The target is an HPr family phosphocarrier protein from Lachnospiraceae.

Target sequence: MKKESIEILAPEGLHARPAGVIVKEAAKFASEIKLAKGAKEVNAKKLISVLSLGAKKGEVVVLTVEGADEDAAFDKIKTLILEAE

Starting minibinder sequence: SIVDEFLEKDRKEDFKEIKKVYPFATKKQIKKLLKKVVKEAKKKAEKKIKKSKKKPSKKKIKKIVEINFQSVLADHVTEFEELQKAVKRALNQ

Predicted starting complex, target first:
């Protein structure tokens, strides 16, 4: 299991475009991938769930990845979150 | 079919969640979007299943269907996001 807090840098947060990119990529991995903001934790493979976090610039999300391909999945999804525009 | 069954599952819940995220989208607009997404996701999922050399398990079919549904949905929800931005701009600068 890999778990890390990541600050949202995207000017409009995890809005439809970056959320879509994250969800499409997450779907390629076998690992369970979860994003949390505060008490709310969602499946990162479900678009509307990710959007429901309302993660904005300057807020922190917790990425949790667990599975056979967790290292590759964690690195890829973390990169997508940090590079979101 | 099994593809159809998986595509219809949880669509009531998807409707509710989309309405929460995009409150300015009408019920009619959300239903039309989901119908379009289901139709397009069905085509993509069936194409992927046909390319498989082995008959996929029910669990694998569910995964193929869900992946394609989420991908197609991601392509289409940007129109609701733009609608919401436009409404918010008009109501509150």
């Amino acid at each position: 299991m890999k778990k890390e807090s990541i600050e949202i840098l995207a000017p409009e947060g995890l809005h439809a475009r970056p959320a879509g990119v994250i969800v499409k990529e997450a779907a390629k991995f076998a690992s369970e991938i979860k994003l949390a903001k505060g008490a709310k934790e969602v499946n990162a493979k479900k678009l509307i769930s990710v959007l429901s976090l309302g993660a904005k610039k300057g807020e922190v999300v917790v990425l949790t990845v667990e599975g056979a391909d967790e290292d590759a999945a964690f690195d890829k999804i973390k990169t997508l979150i940090l590079e979101a525009e | 079919s099994i593809v159809d069954e998986f595509l219809e599952k949880d669509r009531k819940e998807d409707f509710k969640e989309i309405k929460k995220v995009y409150p300015f989208a009408t019920k009619k607009q959300i239903k039309k979007l989901l119908k379009k997404v289901v139709k397009e996701a069905k085509k993509k999922a069936e194409k992927k299943i046909k390319k498989s050399k082995k008959k996929p398990s029910k669990k694998k079919i569910k995964k193929i269907v869900e992946i394609n549904f989420q991908s197609v949905l991601a392509d289409h929800v940007t129109e609701f996001e733009e609608l919401q931005k436009a409404v918010k701009r008009a109501l509150n600068q």

All structures and binding effects described here are computational predictions, and none comes from experimental measurement.

The first step, Ile18Lys with Glu81Arg, is predicted to yield a far looser binder. In the starting design, binder Ile18 in helix 1 rests against target Ile48, while binder Glu81 in helix 3 hydrogen-bonds to target His15 and the backbone of Ala16. The variant cannot be placed reliably on the target, so its contacts are unknown. Either charging a hydrophobic contact or losing a hydrogen-bond acceptor could be responsible. The starting design remains the template, the best design so far, on which each step is made.

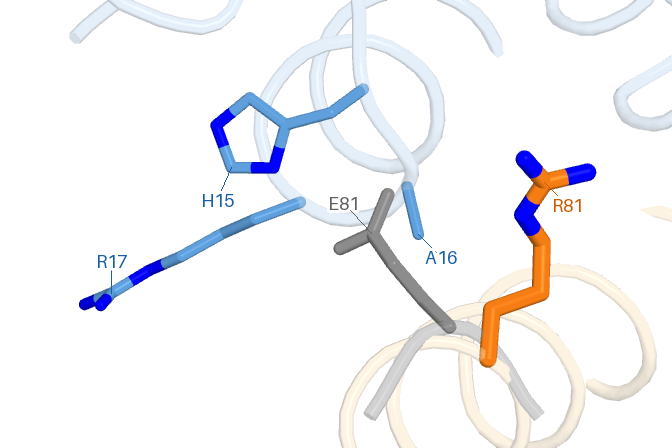
Glu81Arg, overlaid on the starting pose, with the old side chain in gray, the new one in orange, and target His15, Ala16 and Arg17 in blue. In every panel, a dashed line is a polar contact in that particular model; the text goes by what most predictions agree on, which may be fewer bonds.

Predicted binding after Ser71Trp and Leu73Lys is essentially unchanged. In helix 3, the tryptophan keeps the serine's contact with target Lys24 and also reaches Ala27, whereas the lysine only grazes target Leu47 and Ile48, against which the leucine sits. Neighboring contacts shift too, with binder Ala74 moving from target Leu47 to Gly20 and Lys24. Gains and losses may cancel, and neither replacement is kept.

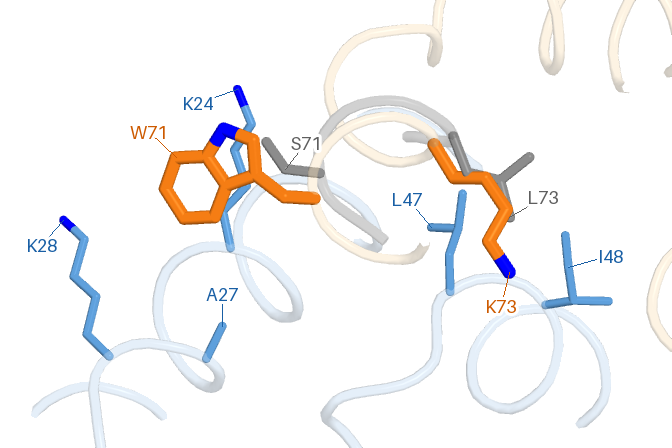
Ser71Trp and Leu73Lys with target Lys24, Ala27, Lys28, Leu47 and Ile48.

Following Val87Ile, the binder is predicted to bind the target more strongly. Neither side chain makes a lasting target contact from this position late in helix 3, although binder Ala74 gains a contact with target Gly20. The extra methylene may adjust the binder's own packing, but the contacts offer no direct explanation. Val87Ile enters the template.

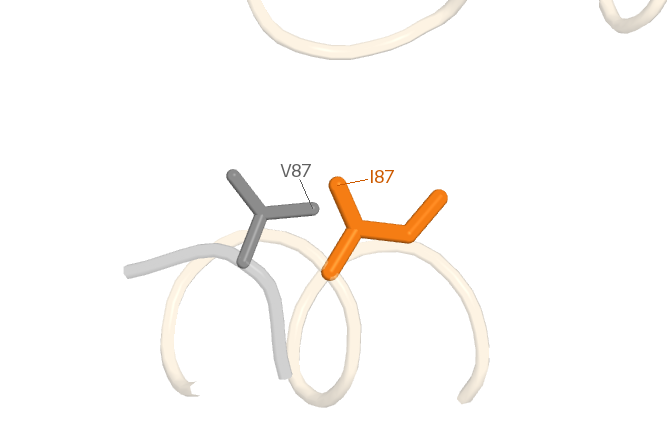
Val87Ile, with no target residue near enough to be drawn.

Ile67Thr and Ser71Val, applied together, yield a binder predicted to be about equivalent to the template. The smaller, more polar threonine retains little of the isoleucine's contact with target Ala27. One helical turn along, valine settles against target Lys24, which the serine only brushes. Nonpolar contact gained at one site may offset that lost at the other, and the template stays as it is.

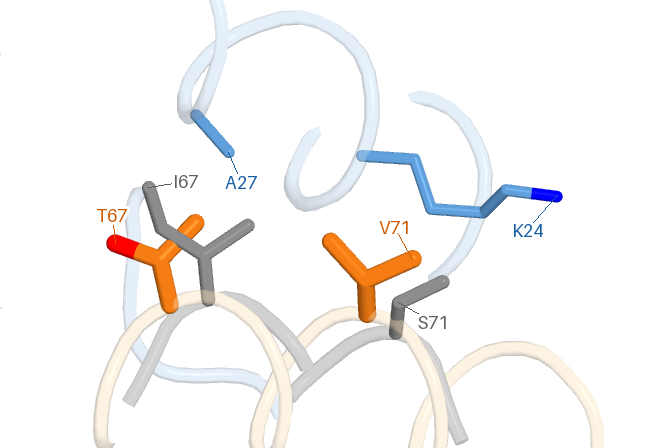
Ile67Thr and Ser71Val beside target Lys24 and Ala27.

Computed binding after Glu81Gly is reduced. The binder's glutamate lies against target Ala16 and hydrogen-bonds to its backbone and to His15, whereas glycine keeps no stable contact. A carboxylate is well suited to an exposed backbone amide at the start of a helix, where target Ala16 sits. Its removal probably explains the decline, and glycine may also loosen helix 3. The replacement is dropped.

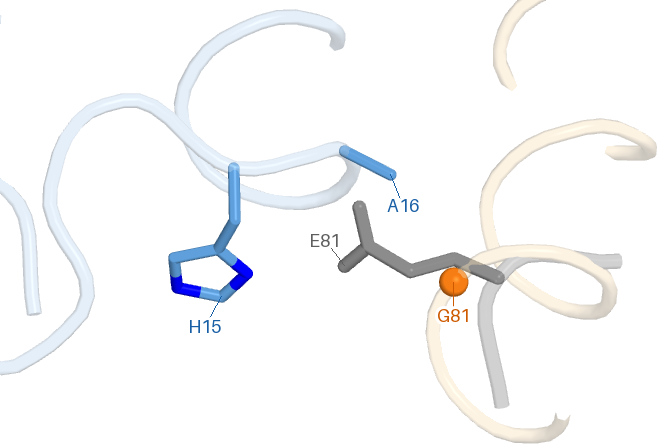
Glu81Gly beside target His15 and Ala16.

Following Ala74Tyr and Thr78Trp, the binder is expected to bind far more weakly. Binder Ala74 fits against target Gly20 and Lys24, while tyrosine meets Gly20 and Leu47. The tryptophan covers target Ala16 and Arg17, which the threonine hardly reaches. Meanwhile, binder Leu73 leaves target Ile48, binder Asp75 loses its salt bridge to target Lys24, and binder Glu81 loses its bond to target His15. The bulky rings may hold helix 3 out of position, though their separate effects are unresolved. Neither is kept.

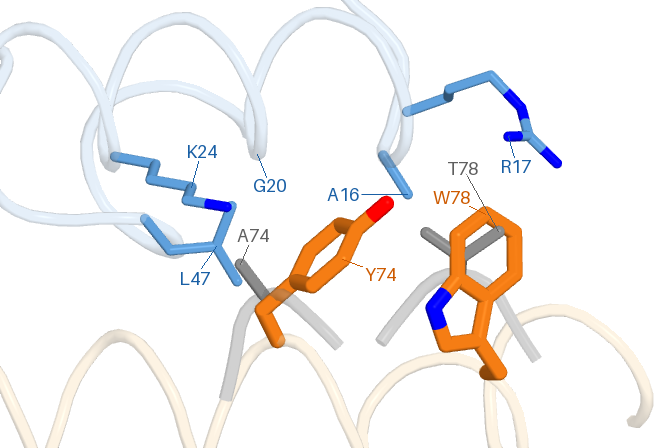
Ala74Tyr and Thr78Trp with target Ala16, Arg17, Gly20, Lys24 and Leu47.

Glu17Asp, applied to helix 1, yields a binder modelled as roughly equal to the template. Both acidic side chains lie against target Ile48, suggesting that this contact tolerates the loss of a methylene. The template retains Glu17.

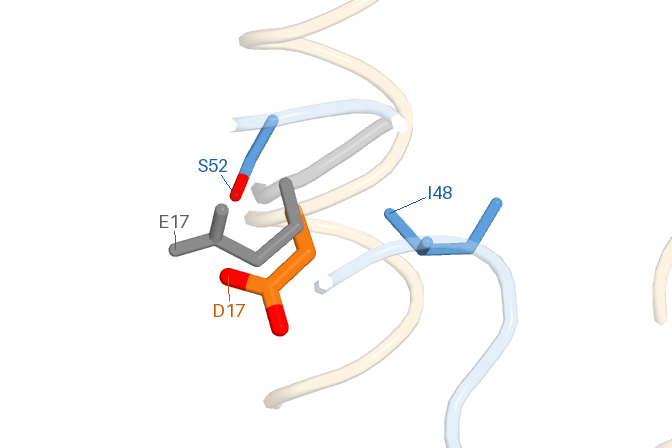
Glu17Asp beside target Ile48 and Ser52.

Predicted binding after Glu66Asp and Gln70Ser is greatly reduced. Binder position 66 only skims target Lys46 with either side chain. Binder Gln70, however, lies along Lys46 and hydrogen-bonds to the backbone of target Leu47, while serine makes only glancing contacts with target Val23, Lys45 and Leu47. Binder Ala74 and Val77 also lose target Gly20 and Leu47, respectively. Serine is plausibly too short to reach the backbone, but this step does not isolate its effect. Both replacements are discarded.

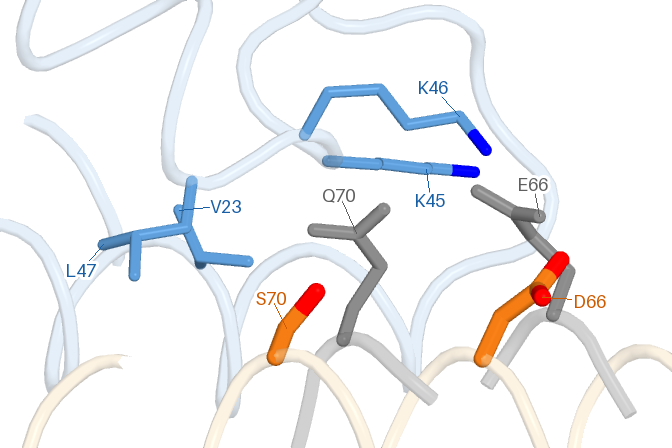
Glu66Asp and Gln70Ser with target Val23, Lys45, Lys46 and Leu47.

Following Gln70Ile, the binder is predicted to bind more weakly. Isoleucine contacts target Val23 and Lys24 instead of Lys46, and its side chain cannot hydrogen-bond to the Leu47 backbone. Binder Asp10 gains a salt bridge to target Lys46, but the one between binder Asp75 and target Lys24 disappears, as does some packing by binder Ala74 and Val77. Added hydrophobic contact appears to be a poor substitute for the polar anchor, and Gln70 stays.

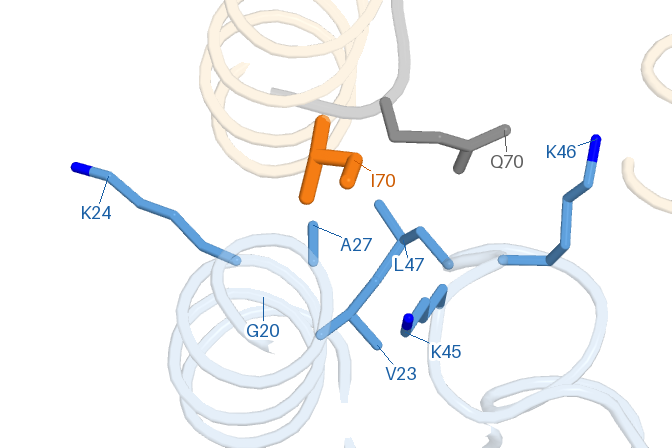
Gln70Ile among target residues including Val23, Lys24, Lys46 and Leu47.

Glu81Met, applied to the template, is computed to yield a much looser binder. Methionine preserves the contact with target Ala16 but forms neither the bond to its backbone nor the bond to His15. Since methionine is similar in length to glutamate, filling the space is apparently insufficient without the carboxylate. The replacement is not carried forward.

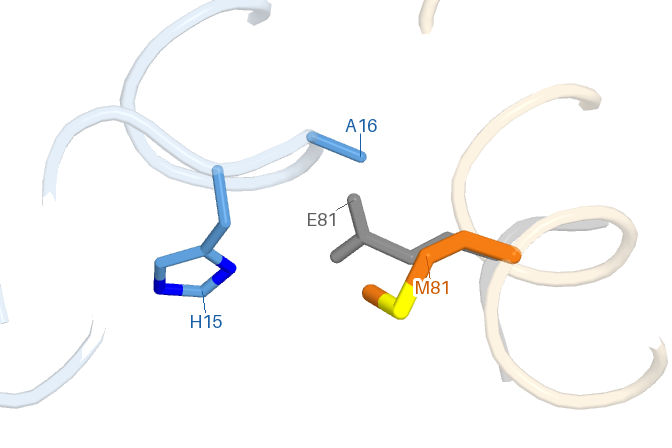
Glu81Met beside target His15 and Ala16.

Modelled binding after Ala74Arg is sharply reduced. Arginine exchanges the alanine's contacts with target Gly20 and Lys24 for one with Leu47. Helix 1 gains contacts, including a salt bridge from binder Asp14 to target Lys46, but binder Leu73, Asp75 and Val77 lose target Ile48, Lys24 and Leu47, respectively. Lacking a side chain, target Gly20 probably lets helix 3 approach so closely that a long, charged residue cannot fit. Ala74 is retained.

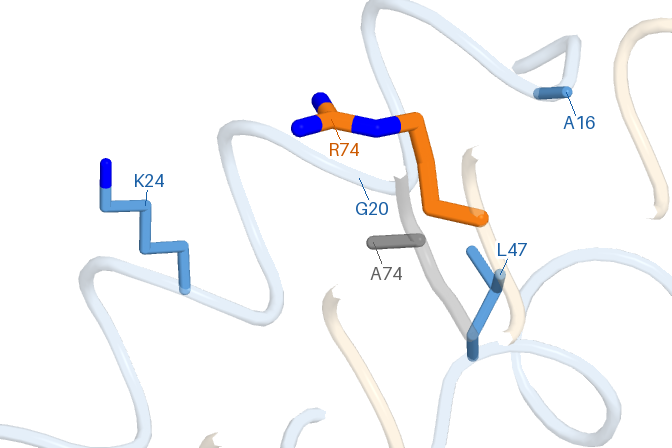
Ala74Arg with target Ala16, Gly20, Lys24 and Leu47.

Following Ile67Asn, the binder is expected to hold the target more weakly. Both residues contact target Ala27, so the contacts alone do not explain the decline. A polar amide is probably a poorer partner for the alanine's methyl group. Threonine, tolerated here earlier, retains a methyl group of its own, although it was accompanied by Ser71Val. The template keeps Ile67.

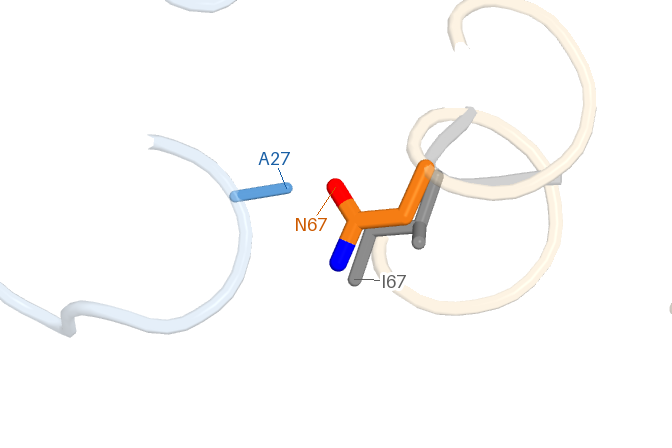
Ile67Asn beside target Ala27.

Val77Thr, applied to helix 3, yields a far looser binder in the prediction. Valine sits against target Leu47, whereas threonine contacts Ala16 and Arg17. Binder Phe80 moves onto target Leu47 and Leu51, and the salt bridge between binder Lys85 and target Glu12 is lost. Valine and threonine have nearly the same shape, so the likely cause is a hydroxyl replacing a methyl group at a hydrophobic contact. Val77 stays.

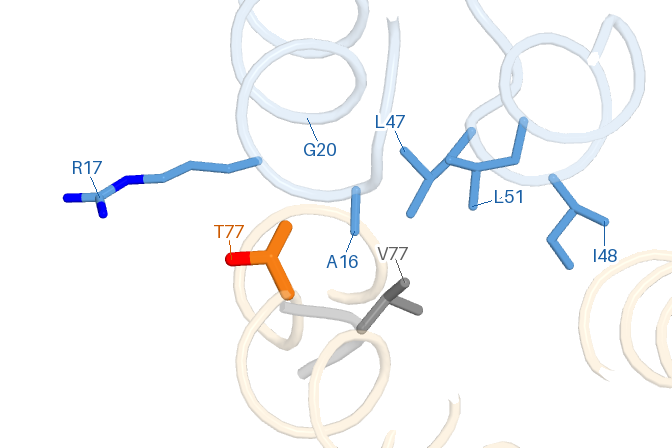
Val77Thr among target residues including Ala16, Arg17, Leu47 and Leu51.

Predicted binding after Glu81Asp is greatly reduced. Aspartate keeps the charge and still touches target Ala16, but the hydrogen bonds to its backbone and to His15 are gone, and binder Ala74 parts from target Gly20. With the glycine and methionine results, this suggests that the site needs both a carboxylate and the reach of glutamate. The replacement is rejected.

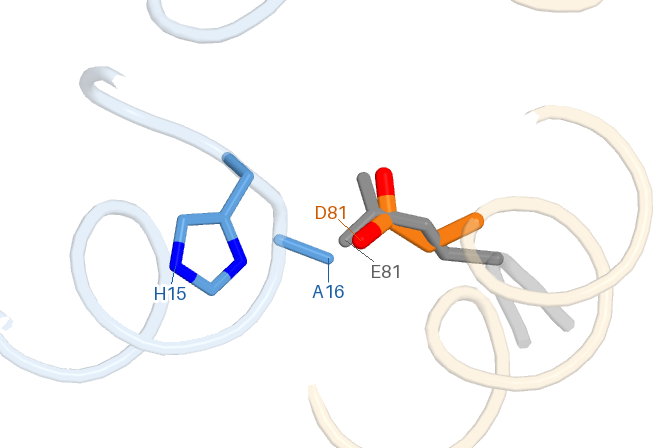
Glu81Asp beside target His15 and Ala16.

Following Tyr22Asp, the binder is computed to bind more weakly. In the loop after helix 1, the tyrosine leans on target Leu51, while aspartate finds no steady partner. Binder Thr78 and Glu81 gain hydrogen bonds to the target backbone, and binder Glu82 pairs with target Arg17, but binder Ala74 loses target Gly20. The polar gains apparently fail to make up for the lost nonpolar packing, and Tyr22 is kept.

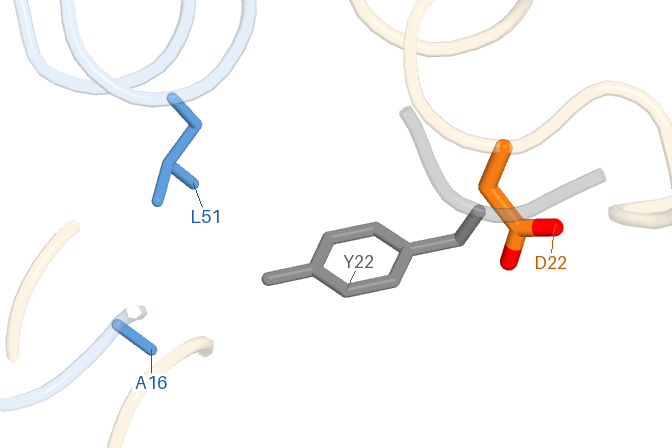
Tyr22Asp with target Ala16 and Leu51.

Asp14Thr and Thr78Gln, applied together, are predicted to yield a tighter binder. In helix 1, Thr14 lightly touches target Ile48, where the aspartate has no lasting contact. In helix 3, Gln78 extends along target Arg17, which the threonine only brushes. Binder Glu13 gains a salt bridge to target Lys46, binder Glu17 a hydrogen bond to target Ser49, and binder Val21 a contact with target Ile48, although binder Glu81 loses its bond to target His15. Less charge near Ile48 and a longer reach toward Arg17 may both help, but neither can be credited alone. Both replacements join Val87Ile in the template.

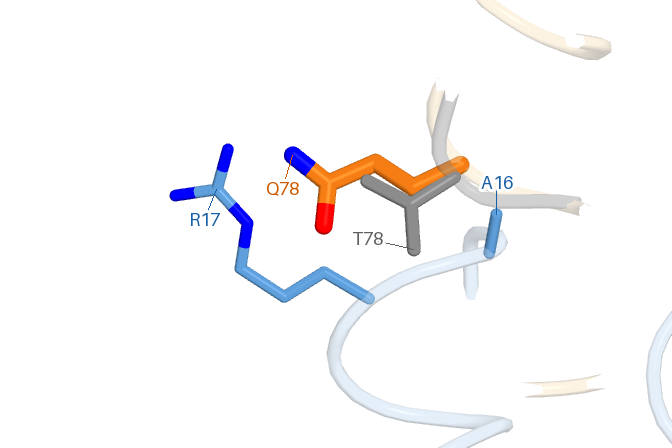
Thr78Gln beside target Ala16 and Arg17.

Computed binding after Val21Met and Gln70Asp is much reduced. Methionine keeps the valine's contacts with target Leu51 and Ser52 but loses Ile48. Aspartate preserves the bond to the target Leu47 backbone and forms a salt bridge with Lys46, while binder Glu13 loses its own to that lysine. Binder Glu17 also loses its bond to target Ser49, and binder Ile18 leaves target Ile48. Helix 1 may be displaced by the longer methionine, by competition for Lys46, or by both. Neither replacement is kept.

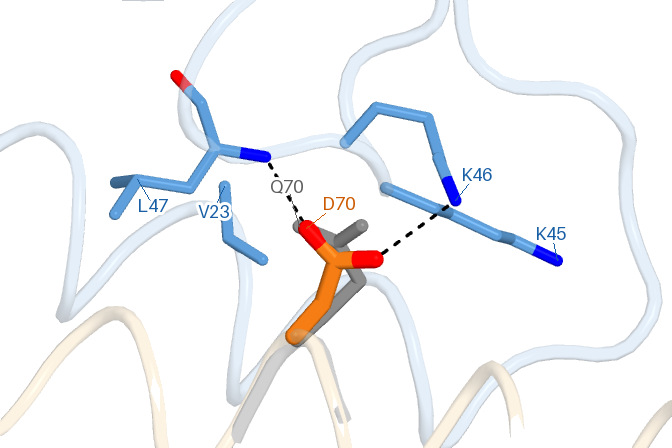
Gln70Asp with target Val23, Lys45, Lys46 and Leu47.

Following Ala90Phe, the binder is predicted to bind about as strongly as before. This position lies near the end of helix 3, where neither residue engages the target consistently, so the added ring presumably has nothing to contribute to the interface. The template is unchanged.

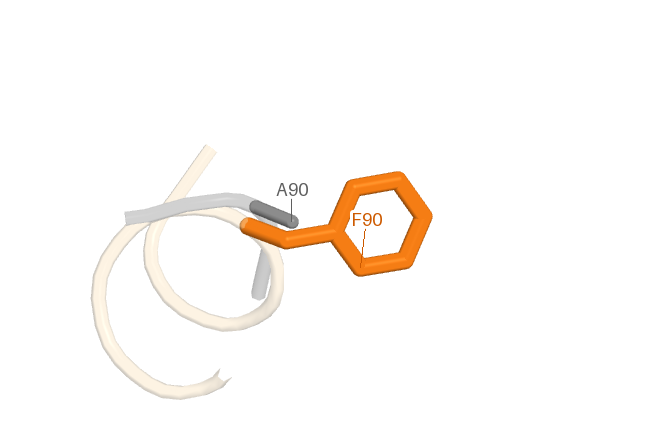
Ala90Phe, with no target residue near enough to be drawn.

Ser71Asn and Ala74Val, applied together, yield a binder expected to be comparable to the template. Asparagine makes fuller contact with target Lys24 than serine does. Valine keeps the alanine's contacts with target Gly20 and Lys24 and adds Val23 and Leu47, while binder Ile67 loses target Ala27. Position 74 thus seems to accept a modest increase in size, at least in this pairing, but without net benefit. Neither replacement is adopted.

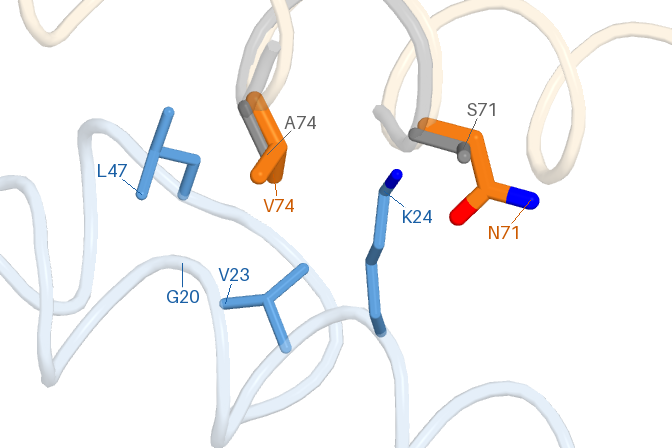
Ser71Asn and Ala74Val with target Gly20, Val23, Lys24 and Leu47.

The best design overall carries Asp14Thr, Thr78Gln and Val87Ile. It is predicted to bind far better than the starting design, and its interface is modelled with confidence.

Final sequence: SIVDEFLEKDRKETFKEIKKVYPFATKKQIKKLLKKVVKEAKKKAEKKIKKSKKKPSKKKIKKIVEINFQSVLADHVQEFEELQKAIKRALNQ

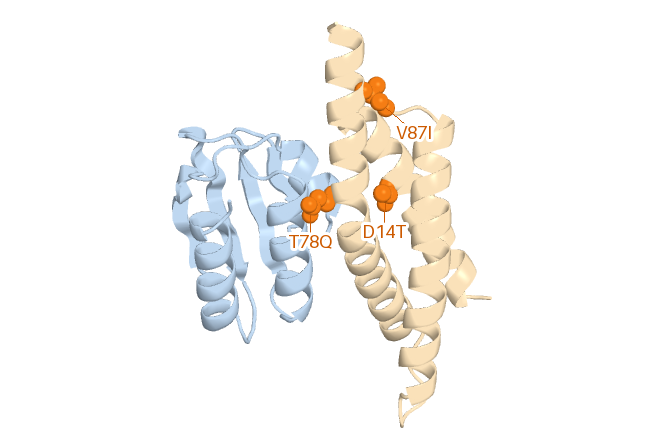
The final complex, with the target in pale blue, the binder in pale orange, and the side chains that differ from the start as orange spheres.

The predictions favor a binder that covers target Leu47, Ile48 and Leu51 with nonpolar side chains, here Ile18 and Val21 from helix 1 and Leu73 and Val77 from helix 3. Binder position 77 is sensitive even to a hydroxyl, whereas position 73 tolerates lysine alongside Ser71Trp. Isoleucine is preferred to asparagine at binder position 67, opposite target Ala27, and tyrosine to aspartate at position 22, although Tyr22 is not among the final steady contacts. Binder position 74, facing target Gly20, is best kept small.

Around this core, the predictions favor polar side chains with enough reach. Binder Gln70 and Glu81 bond to the target backbone at Leu47 and Ala16, and binder Glu13, Asp75 and Lys85 pair with target Lys46, Lys24 and Glu12, respectively. Binder Glu17 adds a hydrogen bond to target Ser49. In the binder, Thr14 and Gln78 are favored as a pair, and Ile87 helps without steady target contact. The changes to avoid are large residues at position 74, added polarity at 77, serine or isoleucine at 70, and shortening or neutralizing the glutamate at 81.